# Mutating a minibinder against an LprI-like domain protein

The starting design is a 67-residue minibinder that rests one helix, a loop and a strand against its target, a lysozyme inhibitor LprI-like N-terminal domain-containing protein. All structures and binding effects described here are computed predictions, not laboratory measurements.

Target sequence: MRRVKTMTRLLAIGGLATLMALPVSAEEEPIIKCEDAVTQSEMTLCAVQEHEAADKALNEQWPKTKKAVADWDAALDEDQRGGVDALMKAQRAWIQYRDAHCDVEGFSVRGGTLEPAIIELCLADLTRKRTAELEDLVNGFGN

Starting design: MKDFMSELSYVLKKFLKKYPGYKDIEFYREGGELRFFFPDVKDPKKIEEMIEEMKKIIEEYKEEVKK

Predicted structure:
């Protein structure tokens, strides 16, 4: 599955000298230590990495929270249950809210170089906050 | 580890609320501090105003983090 993605920027130019002048472009996005980030491109990549890390943490927390809610449901009489269904519904609504809200936050800079950073920072922030909410459900702190 | 990313997020959100439509703001770090550049703004007085607003927001963030 690993592909050397050489962007063939100059297709079928018969001039041999022009082909020789093509720089080796960095077509894969670099992974950097974010404590070392200094440029806008590096800091924008860090926003992407923050969102990816937040998403990973959410996915790690989710089964713990779902199990905890399922255990609470199982301890209730059958006609008092519904916690797992409510949790599932809340999570689906939250995903739609997250994506739409971050689109709204990015809209004021739509089409500009700032847009990706704004969107990714928004996604990271909301995802971290959601993970904390899900963790609080497991820990018994309801806020 | 996320302090400067949290600062960047806070600053950009607050600034764009007051100055909507500045979609090509440049930002970078120098000496551990966030710096900003406004490539599409030609008026020196406007640049000065925007820099002062950025400074106020950064100070606000630093006060928020302290508690």
């Amino acid at each position: 599955m690993r592909r050397v993605k050489t962007m063939t920027r100059l297709l079928a130019i018969g001039g041999l000298a022009t082909l020789m002048a093509l720089p080796v472009s960095a077509e894969e996005e670099p992974i950097i230590k974010c404590e070392d980030a200094v440029t806008q491109s590096e800091m924008t990549l860090c926003a992407v990495q923050e969102h990816e890390a937040a998403d990973k943490a959410l996915n790690e927390q989710w089964p713990k929270t779902k199990k905890a809610v399922a255990d609470w449901d199982a301890a209730l009489d059958e006609d008092q249950r519904g916690g797992v269904d409510a949790l599932m519904k809340a999570q689906r609504a939250w995903i739609q809210y997250r994506d739409a809200h971050c689109d709204v936050e990015g809209f004021s800079v739509r089409g500009g170089t700032l847009e990706p950073a704004i969107i990714e920072l928004c996604l990271a922030d909301l995802t971290r906050k959601r993970t904390a909410e899900l963790e609080d459900l497991v820990n018994g702190f309801g806020n | 580890m996320k302090d400067f990313m949290s600062e960047l997020s806070y600053v950009l959100k607050k600034f764009l609320k007051k100055y909507p439509g500045y979609k090509d703001i440049e930002f970078y770090r120098e000496g551990g501090e966030l710096r900003f550049f406004f490539p599409d703004v030609k008026d020196p007085k406007k640049i000065e105003e925007m820099i002062e607003e950025m400074k106020k927001i950064i100070e606000e963030y630093k006060e928020e983090v302290k508690k």

The binder's first helix presents a mostly hydrophobic face. Its Phe4 lies against target Cys34 and Met43, and its Met5 against target Cys46, Ala47 and Glu50. Binder Leu8 and Ser9 meet target Leu121, while binder Leu12 and Leu16 cover target Leu114 and Ile118.

In the following loop, binder Lys23 forms backbone hydrogen bonds with target Thr113 and Leu114. The binder's first strand continues this pairing, linking Phe27 to target Gln40 and Arg29 to target Val38. Each mutant is made from the working design, the best so far, and compared with it.

## 1. K2P

K2P improves predicted binding and enters the working design. In the binder's N-terminal loop, Lys2 has no stable target contact, whereas Pro2 rests on target Cys34. Binder Met1 also gains target Glu50 and Arg128, and binder Met5 gains target Met43. Proline's rigid, nonpolar ring probably helps settle the entrance to the helix against the target.

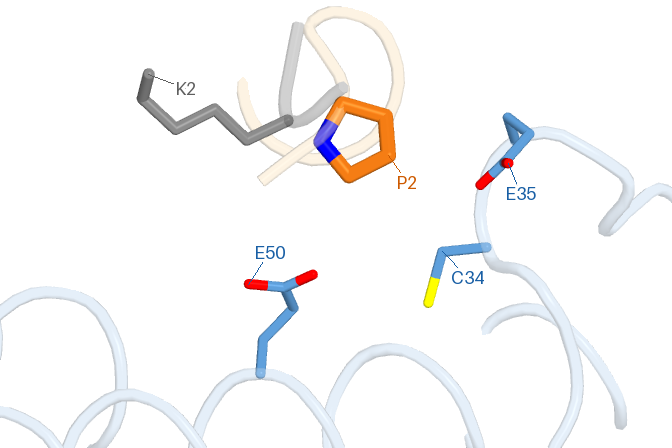
K2P is shown with the old side chain in gray, the new one in orange, and target Cys34, Glu35 and Glu50 in blue. Here and below, any dashes link polar atoms that lie close in one sampled model; the text follows the consensus of the predictions, so the two can differ.

## 2. F4W

The F4W mutant is far superior by the score and becomes the working design. On the first helix, Trp4 retains phenylalanine's contacts with target Cys34 and Met43, adds target Ala37 and Cys46, and hydrogen-bonds to the Cys34 backbone. The larger indole likely fills this site better while supplying a donor that phenylalanine lacks.

Other contacts shift too. Binder Met5 trades target Met43 for Glu50 and Leu121, and binder Met1 releases target Arg128. Binder Phe27 gains target Ala117 and still bonds to target Gln40, though no longer backbone to backbone.

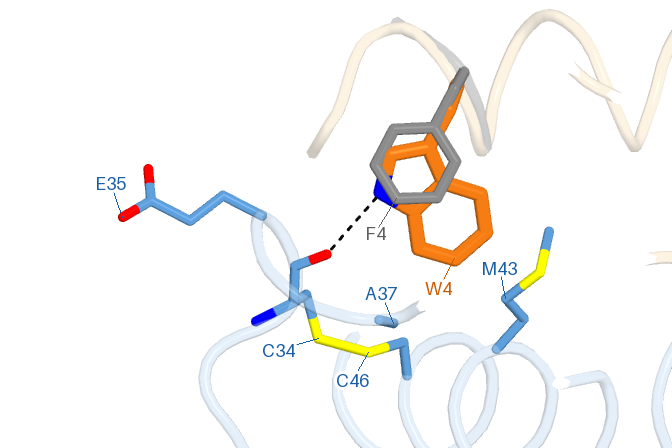
F4W is shown with target Cys34, Glu35, Ala37, Met43 and Cys46.

## 3. L16V+F27Y

With L16V+F27Y, predicted binding is reduced, so neither mutation is kept. The shorter Val16 on the first helix holds target Val109 but no longer reaches Leu114 or Ile118. On the first strand, Tyr27 gains a hydrogen bond to target Thr44 and loses target Ala117. Both changes give up nonpolar packing, and this mutant alone cannot divide the cost between them.

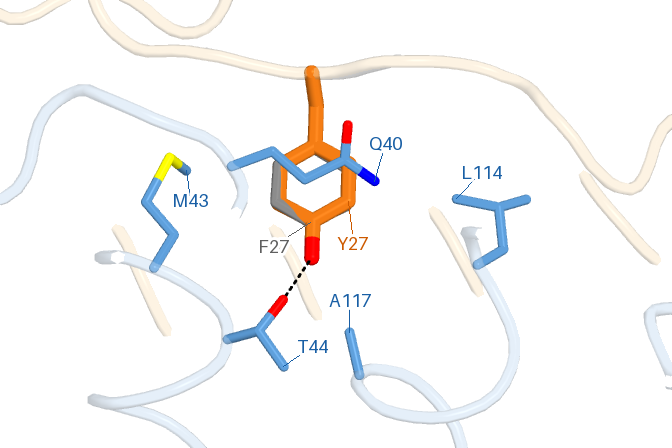
F27Y appears beside target Gln40, Met43, Thr44, Leu114 and Ala117.

## 4. E52K

E52K leaves predicted binding essentially unchanged and is not adopted here. The position is on the binder's second helix, where neither glutamate nor lysine holds a target contact, which may explain why reversing the charge matters so little. Binder Leu16 loses target Ile118 without evident cost.

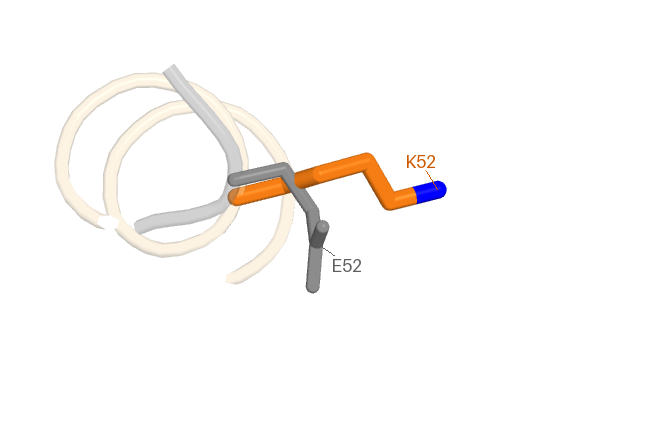
E52K is shown with no target residue close enough to draw.

## 5. L34P

By the score, L34P is far inferior, and it is discarded. Binder Leu34, on the second strand, only grazes target Met43, and proline makes no lasting contact. Binder Pro2 loses target Cys34, while binder Phe27 regains backbone pairing with target Gln40. These small shifts hardly explain the drop. More likely, proline distorts the binder's sheet, since it restricts the backbone and lacks an amide hydrogen.

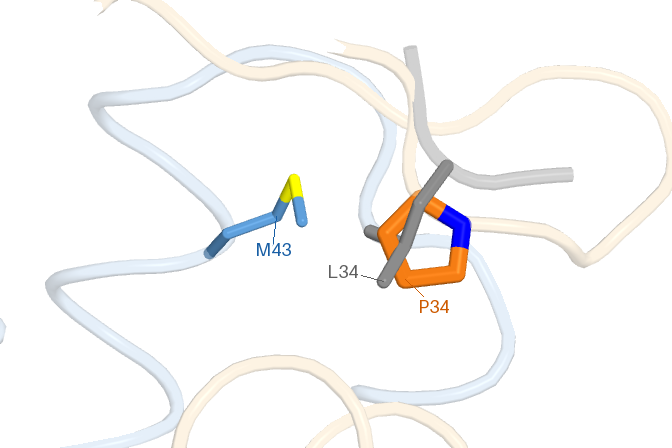
L34P is shown near target Met43.

## 6. I25M

I25M reduces predicted binding, and isoleucine stays. Both side chains reach from the binder's loop to target Leu114, but in the mutant binder Leu12 loses its contact with that residue. Branched isoleucine may organize the packing around Leu114 better than the longer, more flexible methionine.

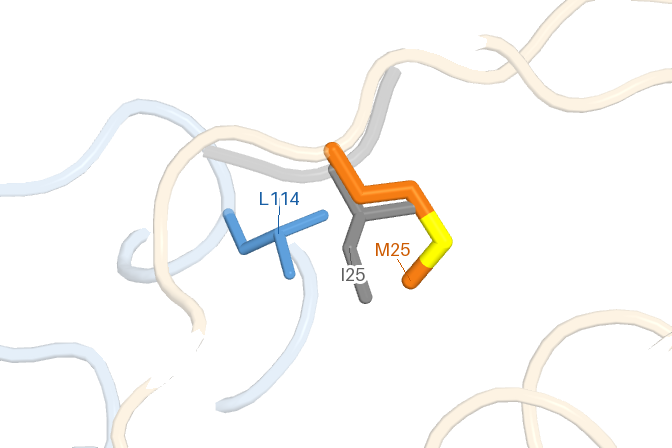
I25M is shown next to target Leu114.

## 7. M1L+P2I

The M1L+P2I mutant is inferior by the score and is set aside. The N-terminal contacts survive: Leu1 keeps target Glu50 and adds Arg128, and Ile2 touches target Cys34 as proline does. Along the helix, however, binder Met5 loses target Ala47, and binder Leu12 and Leu16 both lose target Ile118. Together the mutations may shift how the helix sits.

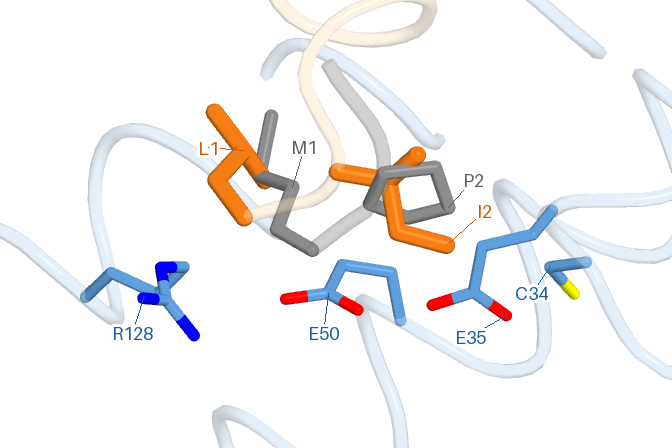
M1L+P2I appears with target Cys34, Glu35, Glu50 and Arg128.

## 8. M5L

Predicted binding is about the same with M5L, so the working design keeps methionine. Leucine at this helix position meets the same target residues, Cys46, Ala47, Glu50 and Leu121, although binder Pro2 slips off target Cys34. The site seems to accept either medium-sized hydrophobic side chain.

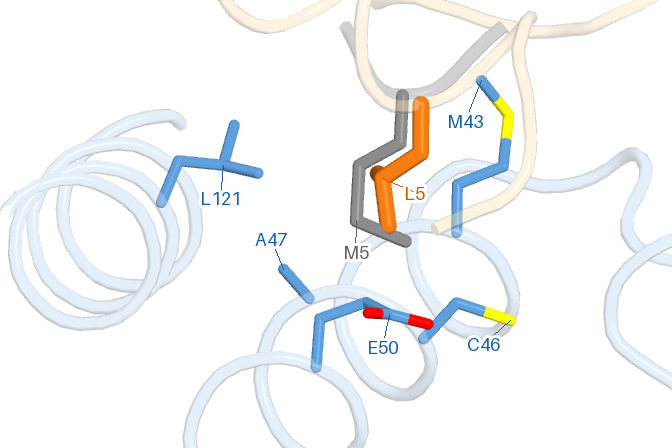
M5L is shown among target Met43, Cys46, Ala47, Glu50 and Leu121.

## 9. W4M+I25L

W4M+I25L sharply reduces predicted binding and is dropped. Met4 keeps only target Met43, giving up tryptophan's hydrogen bond and its packing with target Cys34, Ala37 and Cys46. Leu25 still touches target Leu114, but binder Leu12 no longer does, and binder Pro2 and Met5 each lose packing too. Removing the indole is a plausible cause, although the two mutations are not separated here.

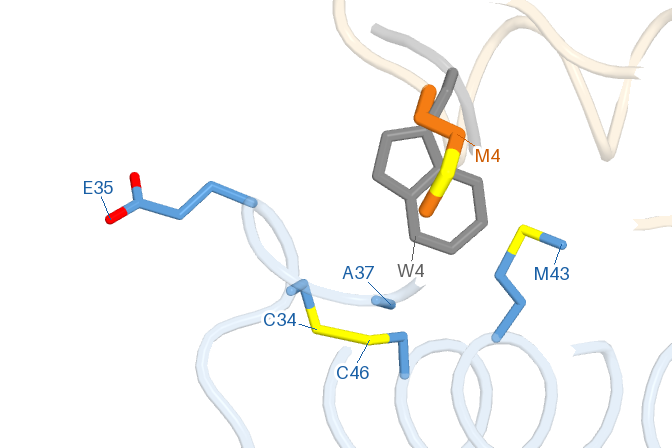
W4M is shown with target Cys34, Glu35, Ala37, Met43 and Cys46.

## 10. K23F

K23F is far inferior by the score, and lysine is retained. In the binder's loop, Lys23 lies against target Val109 and Gly112 and pairs with the backbone of target Thr113 and Leu114. Phe23 loses those bonds and only brushes target Ser108 and Val109.

Binder Asp24 gains contacts with target Gly112 and Thr113, but binder Ser9, Leu12 and Leu16 all lose packing. The loss of backbone bonds after a side-chain change suggests that the bulky ring displaces the loop.

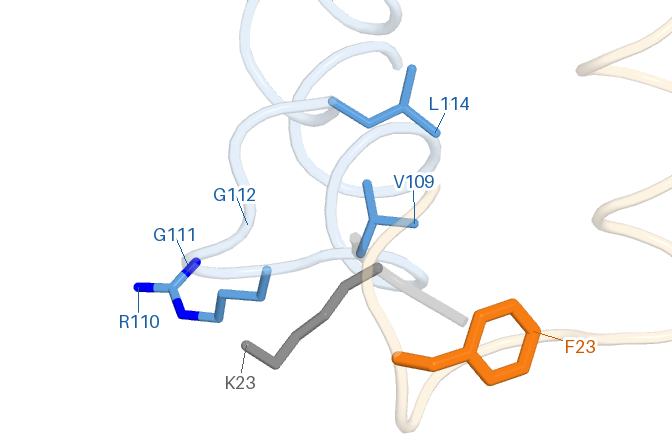
K23F appears beside target Val109, Arg110, Gly111, Gly112 and Leu114.

## 11. I25Y

Under I25Y, predicted binding is greatly reduced, and the working design stands. Tyrosine preserves the loop's contact with target Leu114, but binder Leu16 loses its own. As with methionine, a longer replacement seems to crowd a helix residue away from this shared partner, and the larger ring costs more.

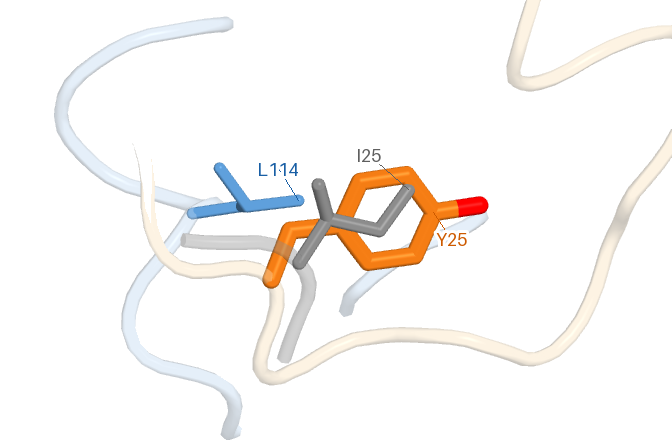
I25Y is shown alongside target Leu114.

## 12. L8E

The L8E mutant is far inferior by the score and is rejected. Leu8 on the first helix normally meets target Leu121. With glutamate, the binder cannot be placed reliably, so there are no new contacts to interpret. The likely problem is the cost of burying a charge in a hydrophobic face.

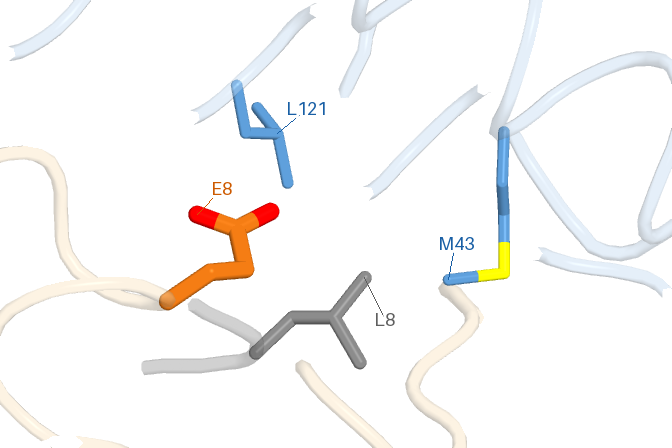
L8E is shown with target Met43 and Leu121.

## 13. F27Y

F27Y alone reduces predicted binding, so phenylalanine remains. Tyr27 keeps the strand's contacts with target Gln40, Met43 and Leu114, and again exchanges target Ala117 for a hydrogen bond to Thr44. Binder Leu16 also loses target Ile118. The new bond apparently fails to repay the lost packing and the burial of a hydroxyl. This mutation could therefore account for the L16V+F27Y result by itself.

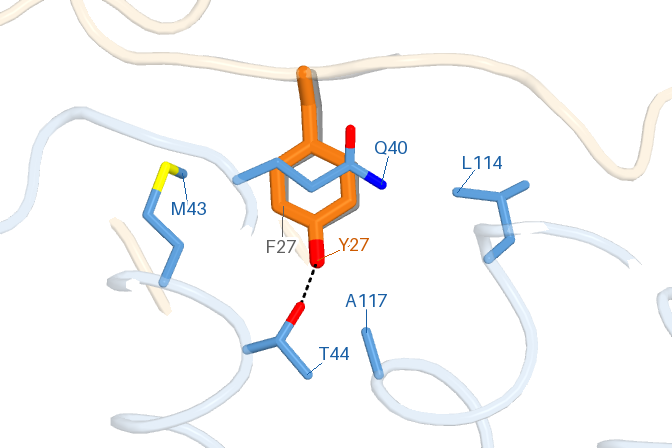
F27Y is shown among target Gln40, Met43, Thr44, Leu114 and Ala117.

## 14. W4D

W4D strongly reduces predicted binding and is not kept. Asp4 merely skims target Cys34 and Glu35, leaving behind tryptophan's packing and hydrogen bond. Binder Pro2 loses target Cys34, and binder Arg29 loses its bonds to target Glu35 and Ala37. Gains at target Gln40 and Val38 do not compensate. A short, charged side chain appears ill suited to this largely nonpolar site, and Glu35 may also repel it.

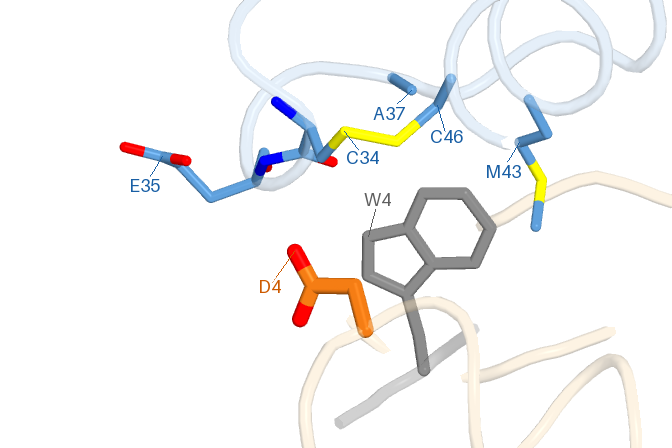
W4D appears with target Cys34, Glu35, Ala37, Met43 and Cys46.

## 15. I25V+F27P

I25V+F27P comes out far inferior by the score and is discarded. The smaller Val25 has only glancing contact with target Gln40 and Leu114. Pro27 loses target Ala117 and the backbone hydrogen bond to Gln40, consistent with its missing amide hydrogen. Binder Ser9 and Leu16 lose packing, and binder Lys23 loses its bond to target Thr113. Either mutation could contribute to this wider loosening.

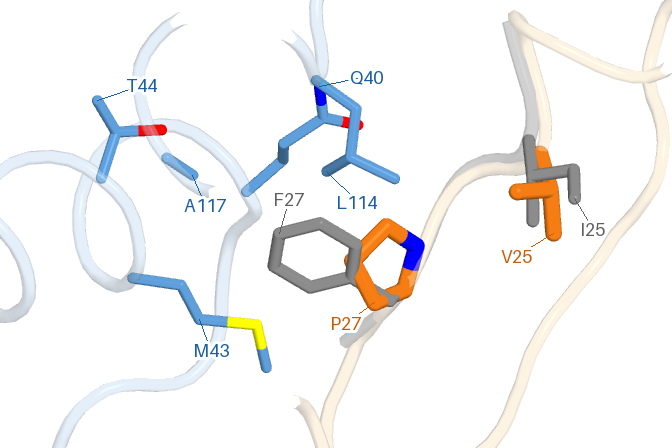
I25V+F27P is shown with target Gln40, Met43, Thr44, Leu114 and Ala117.

## 16. F37E+E52K

With F37E+E52K, predicted binding is improved, and both mutations join the working design. Neither binder position 37, on the second strand, nor 52, on the second helix, holds a target contact before or after. The only gain is packing between binder Arg29 and target Val38.

Since E52K alone is neutral, the benefit probably comes from F37E, by itself or in combination. The contacts do not explain how.

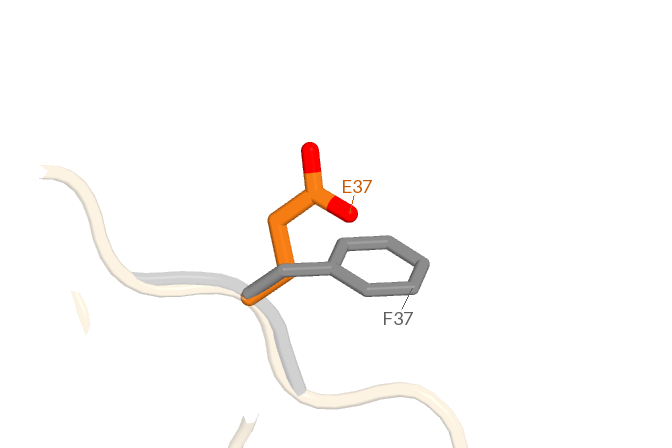
F37E is shown with no target residue near enough to include.

## 17. L16M+Y22L

L16M+Y22L greatly reduces predicted binding relative to the new working design and is dropped. On the helix, Met16 keeps target Ile118 but loses Val109 and Leu114. In the loop, Tyr22 lightly touches target Val109 and Leu114, while Leu22 brushes Ser108 and Val109.

Neighboring binder Lys23 loses its packing and its backbone bond to target Thr113, although binder Asp24 gains a bond there. One or both original side chains may brace the loop against the target.

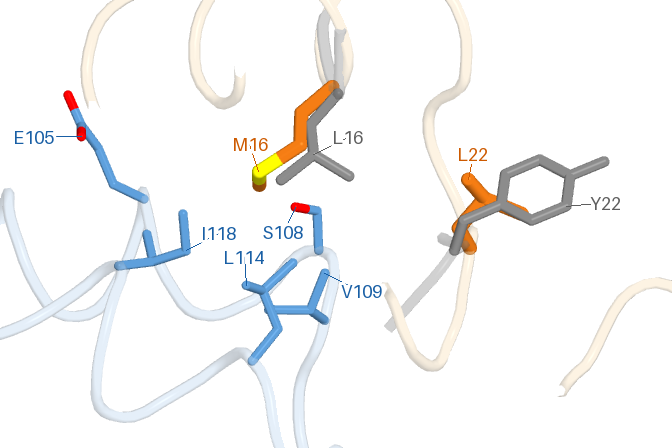
L16M+Y22L appears beside target Glu105, Ser108, Val109, Leu114 and Ile118.

## 18. P2S+R29E

By the score, P2S+R29E is far inferior, and neither mutation is carried forward. Ser2 loses proline's contact with target Cys34, and binder Met5 loses target Ala47. On the first strand, Glu29 keeps the backbone pairing with target Val38 and the packing with Val38 and Met43, but loses arginine's bonds to the backbone of target Glu35 and Ala37. A carboxylate cannot donate hydrogen bonds to carbonyls as arginine can. Both mutations may share the cost.

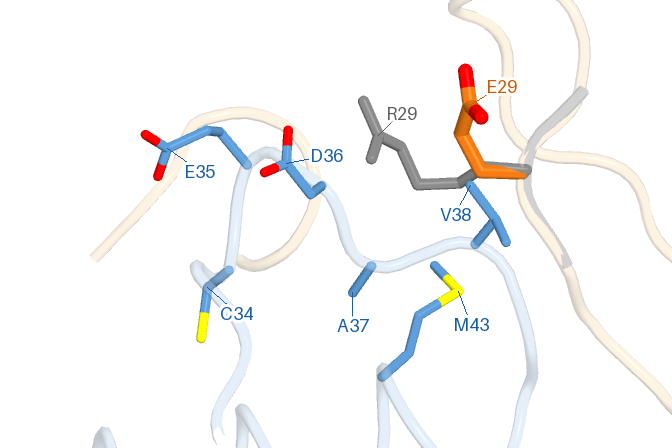
R29E is shown with target Cys34, Glu35, Asp36, Ala37, Val38 and Met43.

## 19. I25Y+F27L

Predicted binding is much reduced by I25Y+F27L, leaving the working design as it is. Tyr25 touches target Val109 as well as Leu114, while Leu27 keeps phenylalanine's contacts except target Ala117. Binder Leu16 loses target Leu114, and binder Lys23 loses its backbone bonds to target Thr113 and Leu114. I25Y alone is already very costly, so the effect of F27L remains unresolved.

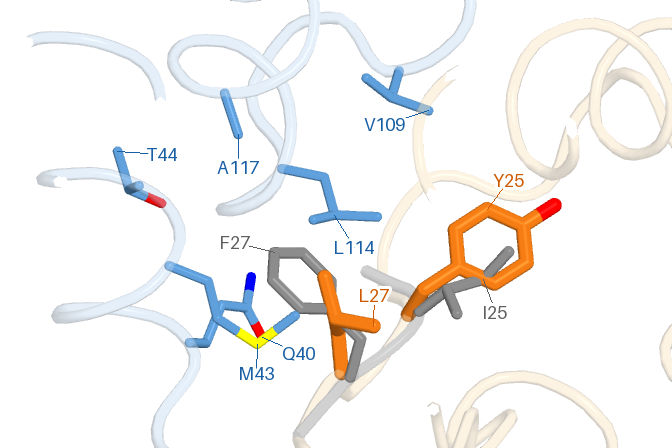
I25Y+F27L appears with target Gln40, Met43, Thr44, Val109, Leu114 and Ala117.

## The final design and what the target wants

The best design carries K2P+F4W+F37E+E52K. It is far superior to the start by the score, and its interface is predicted with confidence.

Final design: MPDWMSELSYVLKKFLKKYPGYKDIEFYREGGELRFEFPDVKDPKKIEEMIKEMKKIIEEYKEEVKK

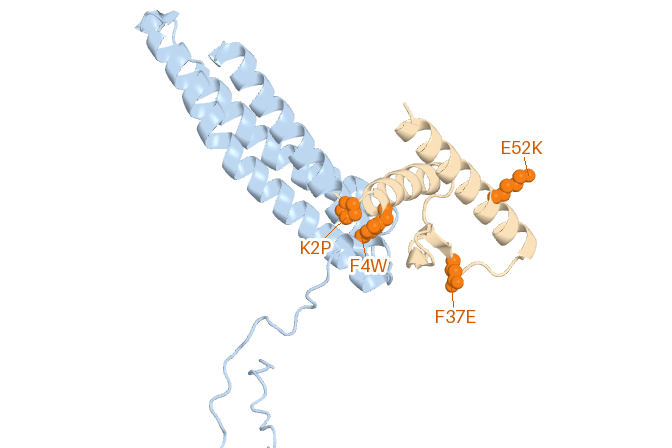
The final complex is shown with the target in pale blue, the binder in pale orange, and side chains that differ from the start as orange spheres.

The predictions favor a hydrophobic helix face anchored by tryptophan at binder position 4, where a large ring can pack among target Cys34, Ala37, Met43 and Cys46 and donate a hydrogen bond. Proline suits position 2, either methionine or leucine serves at 5, and leucines at 8, 12 and 16 cover the patch formed by target Leu121, Ile118, Leu114 and Val109.

Beside the helix, they favor a loop and strand that hold their hydrogen bonds to the target's backbone. Binder Lys23 pairs with target Thr113 and Leu114, while binder Ile25 and Phe27 supply closely fitted nonpolar packing around Leu114. Binder Arg29 bonds to target Glu35, Ala37 and Val38, although its contribution is not isolated. Away from the interface, binder Glu37 with Lys52 is favored for reasons that remain unclear.

The predictions disfavor acidic residues at binder positions 4 and 8, aromatic rings at 23 and 25, an added hydroxyl at 27, and proline within the strands. An extra contact is generally not predicted to help when the same mutant loosens the packing around target Leu114 and Ile118.